Designing a nanobody against the flagellar protein FliT

The target, FliT from Oxalobacteraceae: MTSSDVIALYEHIAGLSSQMLAAARANDWASLSMLEQECAEHSRAVESNPLPPLSGADRMRKIALITQILATDRQITEITEPWMARLAEINQRTAAPQELAAH

The starting nanobody: EVQLVESGGGVVQPGGSLRLSCAASGFTLGGYTTSWVRQAPGKGPEWVSRISRFSGETYYADSVKGRFTISRDNSKNTLYLQMNSLRPEDTALYYCARWSLLGFIEESSSQGTLVTVSS

This is the structural model for those sequences.
């Protein structure tokens, strides 16, 4: 994997995370689930390939992208975590053992 | 204050079974993709299994596929790992971790639970 390929992979994950945040704000759970799956496929690609050390501008760009992705993930979670807690309450009240479909 | 408390580890013979639990507090478990990670003596951490926060889909490392099952109970805020057909190479410290968009995050509050598989 080249340094250019590494940066492109992080840029793609960053783009997907931005789309996930927009989907979370729009309560679009189908898009959220699909985007998270795609993001996970790219994260496995990073883990599966030993990456050369980056230096200079490429290293700084990678750090900026990682910082952006993690901050965006936190924002997504702040929107979605309360909703998941509410769904768990609804399931308990109806005595249903399975999670309800997106409401 | 995020806390993860693992339990259910122990000593078991090859071919045996164990069920691990991870009780979470300080956050809603179902609001995060969460995972089991293991670390064998003298080795680095190895991701074992993951359950998606949005879809509930489960994923497994090839080394455990068909033998291990991840599940969660959101009403108890608890993650589980059912381990069947255990092998000596499954001997490790097992811990749970939240999964970020870039992979699992080692939680400082997680101590893990030791699984030893020996004859």
């Amino acid at each position: 994997m080249t340094s250019s390929d590494v940066i492109a992979l992080y840029e793609h994950i960053a783009g997907l995370s931005s789309q996930m945040l927009a989907a979370a704000r729009a309560n679009d759970w189908a898009s959220l689930s699909m985007l998270e799956q795609e993001c996970a496929e790219h994260s496995r690609a990073v883990e599966s390939n030993p990456l050369p050390p980056l230096s200079g501008a490429d290293r700084m760009r990678k750090i900026a992208l990682i910082t952006q992705i993690l901050a965006t993930d936190r924002q997504i979670t702040e929107i979605t975590e309360p909703w998941m807690a509410r769904l768990a309450e609804i399931n308990q009240r109806t005595a249903a053992p399975q999670e309800l479909a997106a409401h | 204050e995020v806390q993860l408390v693992e339990s259910g580890g122990g000593v078991v013979q090859p071919g045996g079974s164990l069920r691990l639990s991870c009780a979470a507090s300080g956050f809603t478990l179902g609001g995060y993709t969460t995972s089991w990670v293991r670390q064998a003596p003298g080795k680095g951490p190895e991701w074992v299994s993951r359950i998606s926060r949005f879809s509930g889909e489960t994923y497994y490392a090839d080394s455990v596929k068909g033998r291990f099952t991840i599940s969660r109970d959101n009403s108890k805020n608890t993650l589980y790992l059912q381990m069947n057909s255990l092998r000596p190479e499954d001997t490790a410290l097992y811990y749970c971790a939240r999964w970020s968009l870039l992979g699992f995050i080692e939680e400082s509050s997680s101590q893990g639970t030791l699984v030893t598989v020996s004859s």

The site is helical, with hydrophobic patches around FliT Trp29 and Ile69 and acidic side chains at FliT Glu36, Asp73 and Glu81. All structures and outcomes here are computed predictions, not assay results. Numbering is sequential along each chain, not by an antibody scheme. Every change is in the nanobody, and each mutant is compared with its parent, the best design so far.

Problem 1. Arg53 forms salt bridges with FliT Glu36 and Asp73 and hydrogen-bonds to FliT Thr77. Does Arg53His leave binding intact?

Solution. No, it greatly impairs predicted binding, and no reliable pose emerges. Histidine, shorter and mostly neutral, probably cannot bridge the two acids.

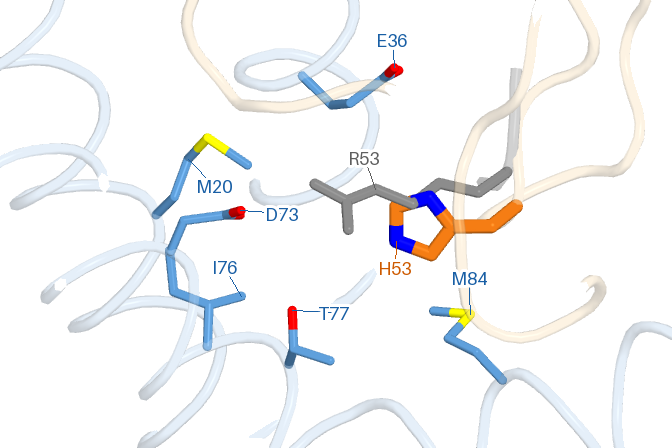
Arg53His, with the old side chain gray, the new one orange, and FliT residues including Glu36, Asp73 and Thr77 blue. In every panel, a dashed line is a polar contact in that particular model; the discussion ignores those that don't recur across predictions.

Problem 2. Tyr32 lies against FliT Thr77 and Glu81, hydrogen-bonding to the latter; Ser52 hydrogen-bonds to FliT Glu36. Assume Tyr32Asn and Ser52Thr are introduced. Is binding predicted to drop?

Solution. Yes, it is predicted to drop. Asn32 keeps the hydrogen bond but loses the packing, while Thr52 trades its bond for packing against FliT Glu36. Losing the aromatic ring may outweigh contacts gained elsewhere.

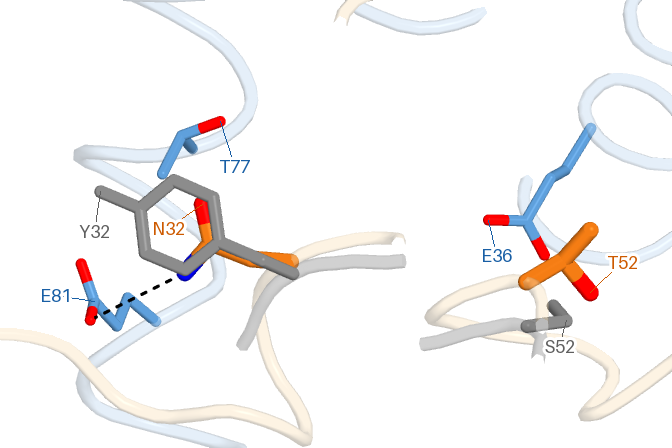
Tyr32Asn and Ser52Thr beside FliT Glu36, Thr77 and Glu81.

Problem 3. Ser55 grazes FliT Ser33, Glu57 hydrogen-bonds to FliT Gln37, and Tyr59 brushes that glutamine. Leu102 nestles among FliT Tyr10, Ile13, Ile66, Ile69 and Leu70. True or false: Ser55Pro, Glu57Met, Tyr59Lys and Leu102Ile together alter predicted binding very little.

Solution. True, and the parent stays. Pro55, Met57 and Lys59 meet FliT Trp29, Ser33 and Gln37 respectively, while Ile102 loses only FliT Ile13. New packing may offset the losses, which include contacts made by Thr28.

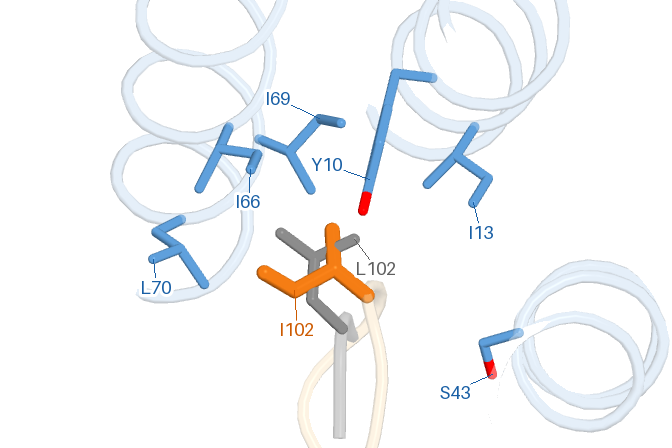
Leu102Ile among FliT Tyr10, Ile13, Ile66, Ile69 and Leu70.

Problem 4. Phe27 and Arg50 only skim FliT Glu81 and Ala40 respectively. Do Phe27Ile and Arg50Tyr leave binding intact?

Solution. No, they impair predicted binding and leave the pose uncertain. Such faint contacts do not explain the loss.

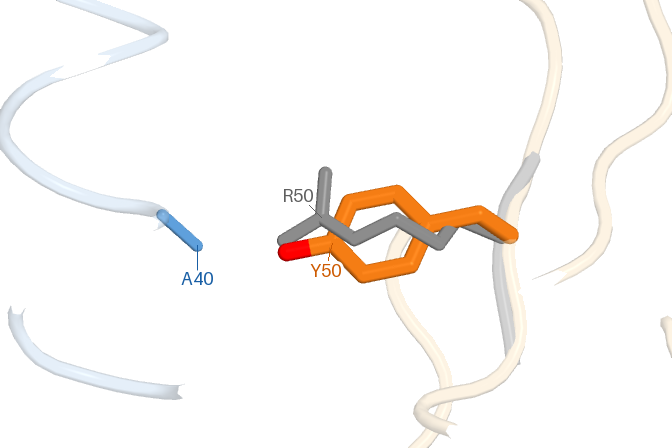
Arg50Tyr near FliT Ala40, overlaid on the parent's pose.

Problem 5. Gly30 grazes FliT Met84, Thr33 hydrogen-bonds to FliT Glu36, Arg53 bridges the acids, and Leu102 occupies the patch around FliT Ile69. Assume Gly30Arg, Thr33Ser, Arg53Ala and Leu102Phe are introduced. Is binding predicted to drop?

Solution. Yes, steeply, with no dependable pose. Losing Arg53 could suffice, though the other changes may contribute.

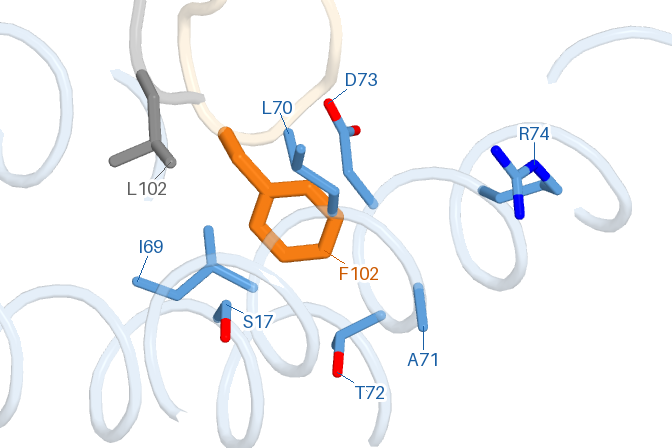
Leu102Phe near FliT Ile69, Leu70 and Asp73, overlaid on the parent's pose.

Problem 6. Thr28 hydrogen-bonds to FliT Glu81, and Leu101 fits among FliT Ser17, Met20, Cys39, Ile69 and Asp73; Arg53 and Leu102 sit as before. True or false: Thr28Tyr, Arg53Phe, Leu101Arg and Leu102Val alter binding very little.

Solution. False; predicted binding deteriorates sharply, and the nanobody cannot be placed reliably. Likely costs include the lost salt bridges and a charge in a largely nonpolar pocket.

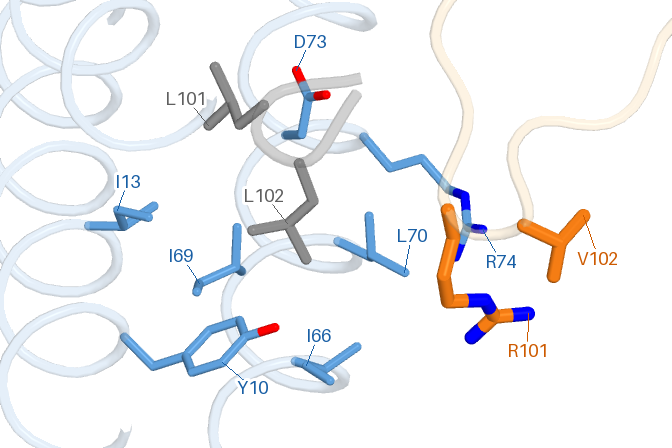
Leu101Arg and Leu102Val near FliT Tyr10, Ile69 and Asp73, overlaid on the parent's pose.

Problem 7. Beside the acid-bridging Arg53, Phe54 rests against FliT Trp29, Leu32, Ser33, Glu36 and Thr80. Do Arg53Ser and Phe54Trp leave binding intact?

Solution. No, predicted binding is severely impaired, without a trustworthy pose. Serine cannot form salt bridges, a plausible cause; the tryptophan's own effect is unresolved.

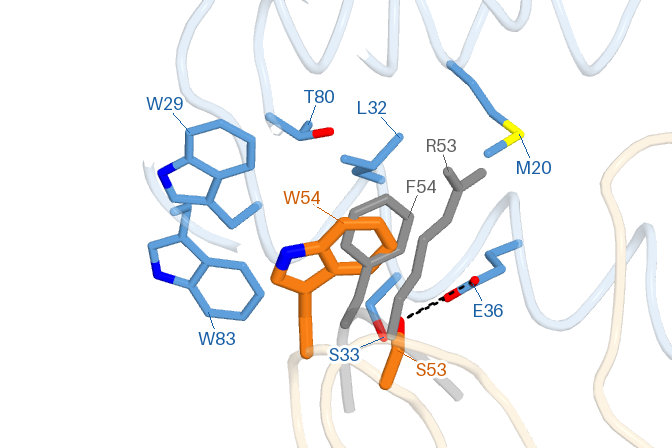
Phe54Trp and Arg53Ser with FliT Trp29, Leu32 and Glu36.

Problem 8. Phe54 covers FliT Trp29 and Leu32, while Leu101 reaches FliT Met20 and Ile69. Assume Phe54Thr and Leu101Phe are introduced. Is binding predicted to drop?

Solution. Yes, greatly, and no clear pose emerges even with Arg53 present. Threonine may cover too little surface, or phenylalanine may crowd the leucine's pocket.

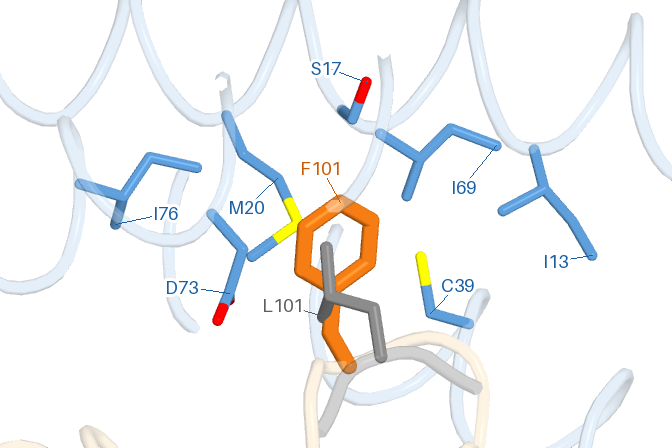
Leu101Phe among FliT Ser17, Met20, Cys39 and Ile69.

Problem 9. Ser52 hydrogen-bonds to FliT Glu36. True or false: Ser52Leu alters binding very little.

Solution. False; predicted binding improves, and this mutant becomes the parent. Leu52 lies against FliT Glu36, Gln37 and Ala40. The backbones of Arg53 and Phe54 gain hydrogen bonds to FliT Glu36, and Arg50 pairs with FliT Glu47, although Arg53 loses one salt bridge and Glu57 its hydrogen bond. Broader nonpolar contact with the helix probably outweighs the losses.

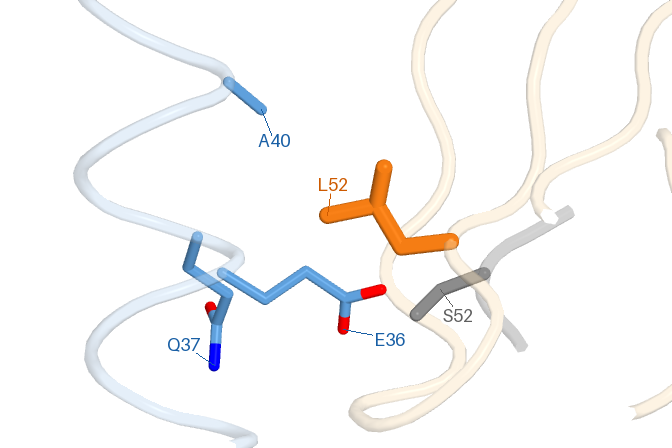
Ser52Leu beside FliT Glu36, Gln37 and Ala40.

Problem 10. Phe27 brushes FliT Glu81, Leu52 and Tyr59 both meet FliT Ala40, and Arg53 holds FliT Asp73 and Thr77. Do Phe27Tyr, Leu52Phe, Arg53Ser and Tyr59Arg leave binding intact?

Solution. No, predicted binding suffers badly, and the pose is unreliable. Removing Arg53 is again a likely cause, though not isolated.

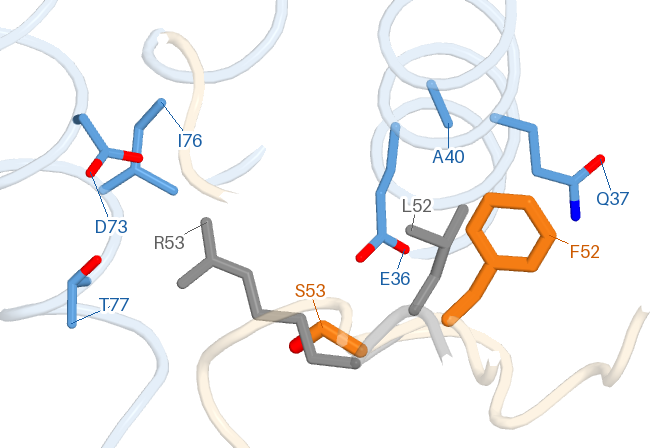
Leu52Phe and Arg53Ser with FliT Glu36, Ala40 and Asp73.

Problem 11. Thr28 contacts FliT Glu81, Met84 and Ala85, while Leu52, Phe54 and Tyr59 line the stretch from FliT Trp29 to Arg44. Assume Thr28Leu, Leu52His, Phe54His and Tyr59His are introduced. Is binding predicted to drop?

Solution. Yes, by a wide margin, with no convincing pose. Polar histidines probably substitute poorly for the hydrophobic packing.

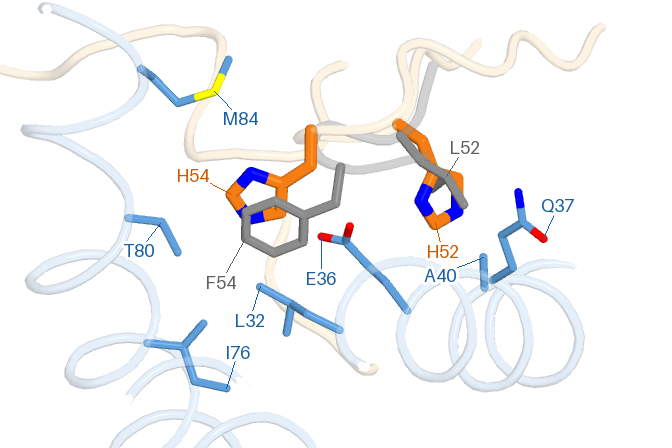
Phe54His and Leu52His near FliT Leu32, Glu36 and Ala40.

Problem 12. Thr33, Glu57 and Ser100 lightly touch FliT Glu36, Gln37 and Asp73 respectively; Phe104 leans on FliT Ile66 and Leu70. True or false: Thr33Gln, Glu57Thr, Ser100Asp and Phe104Arg alter binding very little.

Solution. False; predicted binding improves, and all four changes carry forward. Thr57 packs against and hydrogen-bonds to FliT Gln37, and Asp100 meets FliT Leu70. Gln33 has no lasting contact, and Arg104 only grazes the target. Thr57 offers a plausible explanation, but its share cannot be separated.

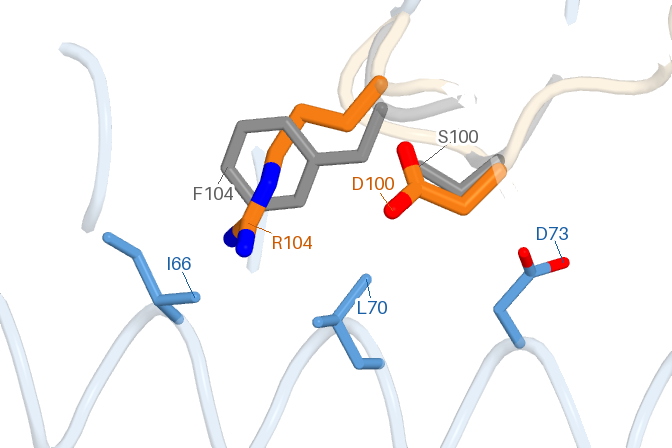
Phe104Arg and Ser100Asp beside FliT Ile66, Leu70 and Asp73.

Problem 13. Thr28 engages FliT Glu81, Arg53 pairs with FliT Asp73, and Leu101 and Leu102 both contact FliT Ile69. Do Thr28Glu, Arg53Leu, Leu101Ile and Leu102Asp leave binding intact?

Solution. No, predicted binding is far weaker, with no settled pose. Besides removing a salt bridge, the changes probably put one carboxylate near an acid and another on a hydrophobic patch.

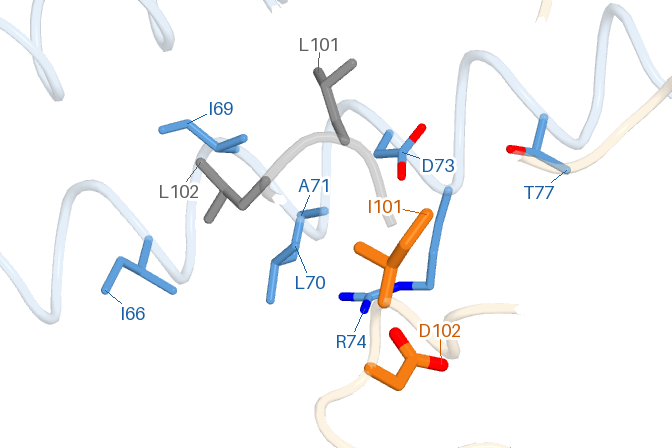
Leu101Ile and Leu102Asp near FliT Ile66, Ile69 and Asp73, overlaid on the parent's pose.

Problem 14. Thr34 has no consistent target contact, and Asp100 rests on FliT Leu70. Assume Thr34Met and Asp100Gly are introduced. Is binding predicted to drop?

Solution. No, it is predicted to rise, and both changes join the parent. Met34 likewise lacks steady contact, while Gly100 skims FliT Asp73. The nanobody's Glu106 no longer sits close to that acid, though Ser55 loses contacts. Less charge repulsion may explain the gain, but Met34 could also act within the nanobody.

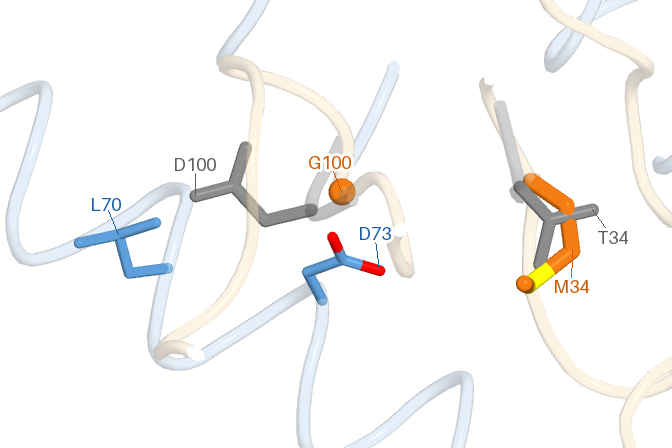
Asp100Gly and Thr34Met, with FliT Leu70 and Asp73.

Problem 15. Thr28 contacts FliT Glu81, and Leu52 covers FliT Glu36, Gln37 and Ala40; Gln33 and Gly100 graze FliT Glu36 and Asp73 respectively. True or false: Thr28Leu, Gln33Ser, Leu52Ser and Gly100Leu alter binding very little.

Solution. False; predicted binding deteriorates greatly, and placement is uncertain. Giving up Leu52's packing probably contributes, and the new leucines may fit poorly.

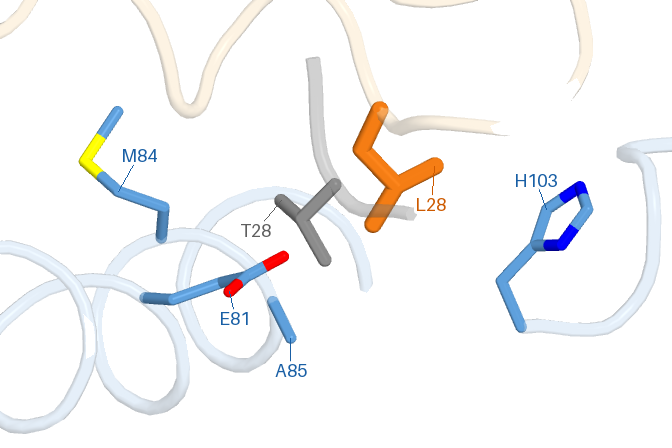
Thr28Leu near FliT Glu81, Met84 and Ala85.

Problem 16. Phe27 and Gly31 brush FliT Glu81, Arg53 again bridges both its acids, and Tyr59 lies along FliT Ala40, Glu41 and Arg44, hydrogen-bonding to the glutamate. Do Phe27Tyr, Gly31Val, Arg53Tyr and Tyr59Ile leave binding intact?

Solution. No, predicted binding is heavily impaired, with no credible pose. Losing the polar contacts of Arg53 and Tyr59 is a likely reason.

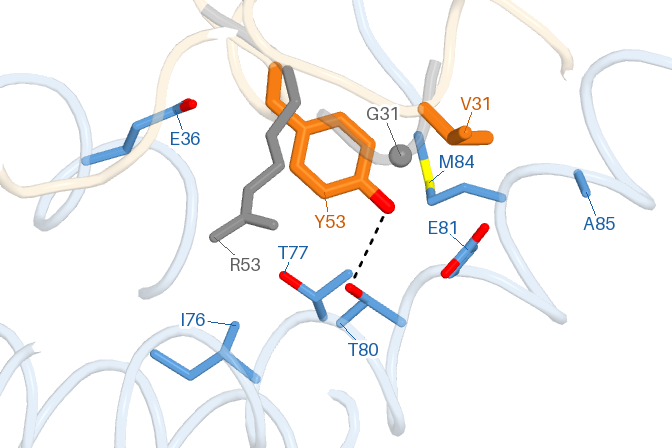
Arg53Tyr and Gly31Val with FliT Glu36, Thr77 and Glu81.

Problem 17. Gly30 and Gly31 skim FliT Met84, Leu52 covers FliT Glu36, Gln37 and Ala40, and Arg104 has no stable contact. Assume Gly30Ser, Gly31Ala, Leu52Ser and Arg104Ile are introduced. Is binding predicted to drop?

Solution. Yes, sharply. Ser30 still only skims the target, Ala31 meets FliT Glu81 and Met84, Ile104 meets FliT Leu70, and Ser52 hydrogen-bonds to FliT Glu36. However, positions 52 and 57 stop packing against FliT Gln37, and Tyr59 loses its hydrogen bond. A looser fit along this helix may outweigh the gains.

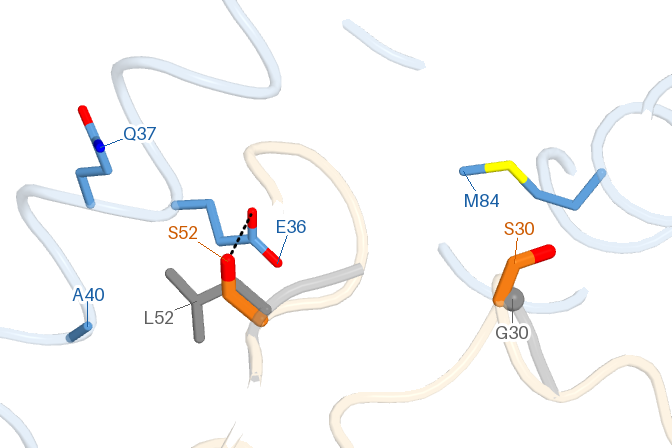
Leu52Ser and Gly30Ser with FliT Glu36, Gln37, Ala40 and Met84.

The best design is the mutant from Problem 14: EVQLVESGGGVVQPGGSLRLSCAASGFTLGGYQMSWVRQAPGKGPEWVSRILRFSGTTYYADSVKGRFTISRDNSKNTLYLQMNSLRPEDTALYYCARWGLLGRIEESSSQGTLVTVSS

It carries Thr33Gln, Thr34Met, Ser52Leu, Glu57Thr, Ser100Gly and Phe104Arg. Its interface is confidently modelled, and its predicted binding is far better than the starting nanobody's.

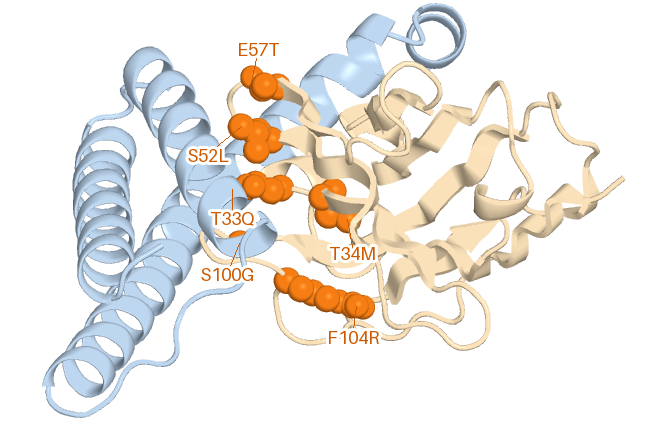
The final complex, with FliT pale blue, the nanobody pale orange, and side chains that differ from the start as orange spheres.

The predictions favor an arginine at position 53 that reaches FliT Glu36, Asp73 and Thr77. Every mutant lacking it fares far worse, although only histidine is tested alone. Around it they favor hydrophobic packing: leucine at 52, the one gain traced to a single change; phenylalanine at 54 against FliT Trp29 and Leu32; and leucines at 101 and 102 around FliT Ile69, with isoleucine apparently tolerated at 102.

Hydroxyl-bearing residues complete the modelled interface, with Thr28 and Tyr32 at FliT Glu81, Thr57 at FliT Gln37, and Tyr59 at FliT Glu41. On the weaker evidence of combined changes, the predictions argue against polar replacements for Phe54, charged or aromatic residues at 101 and 102, and negative charge near FliT Asp73.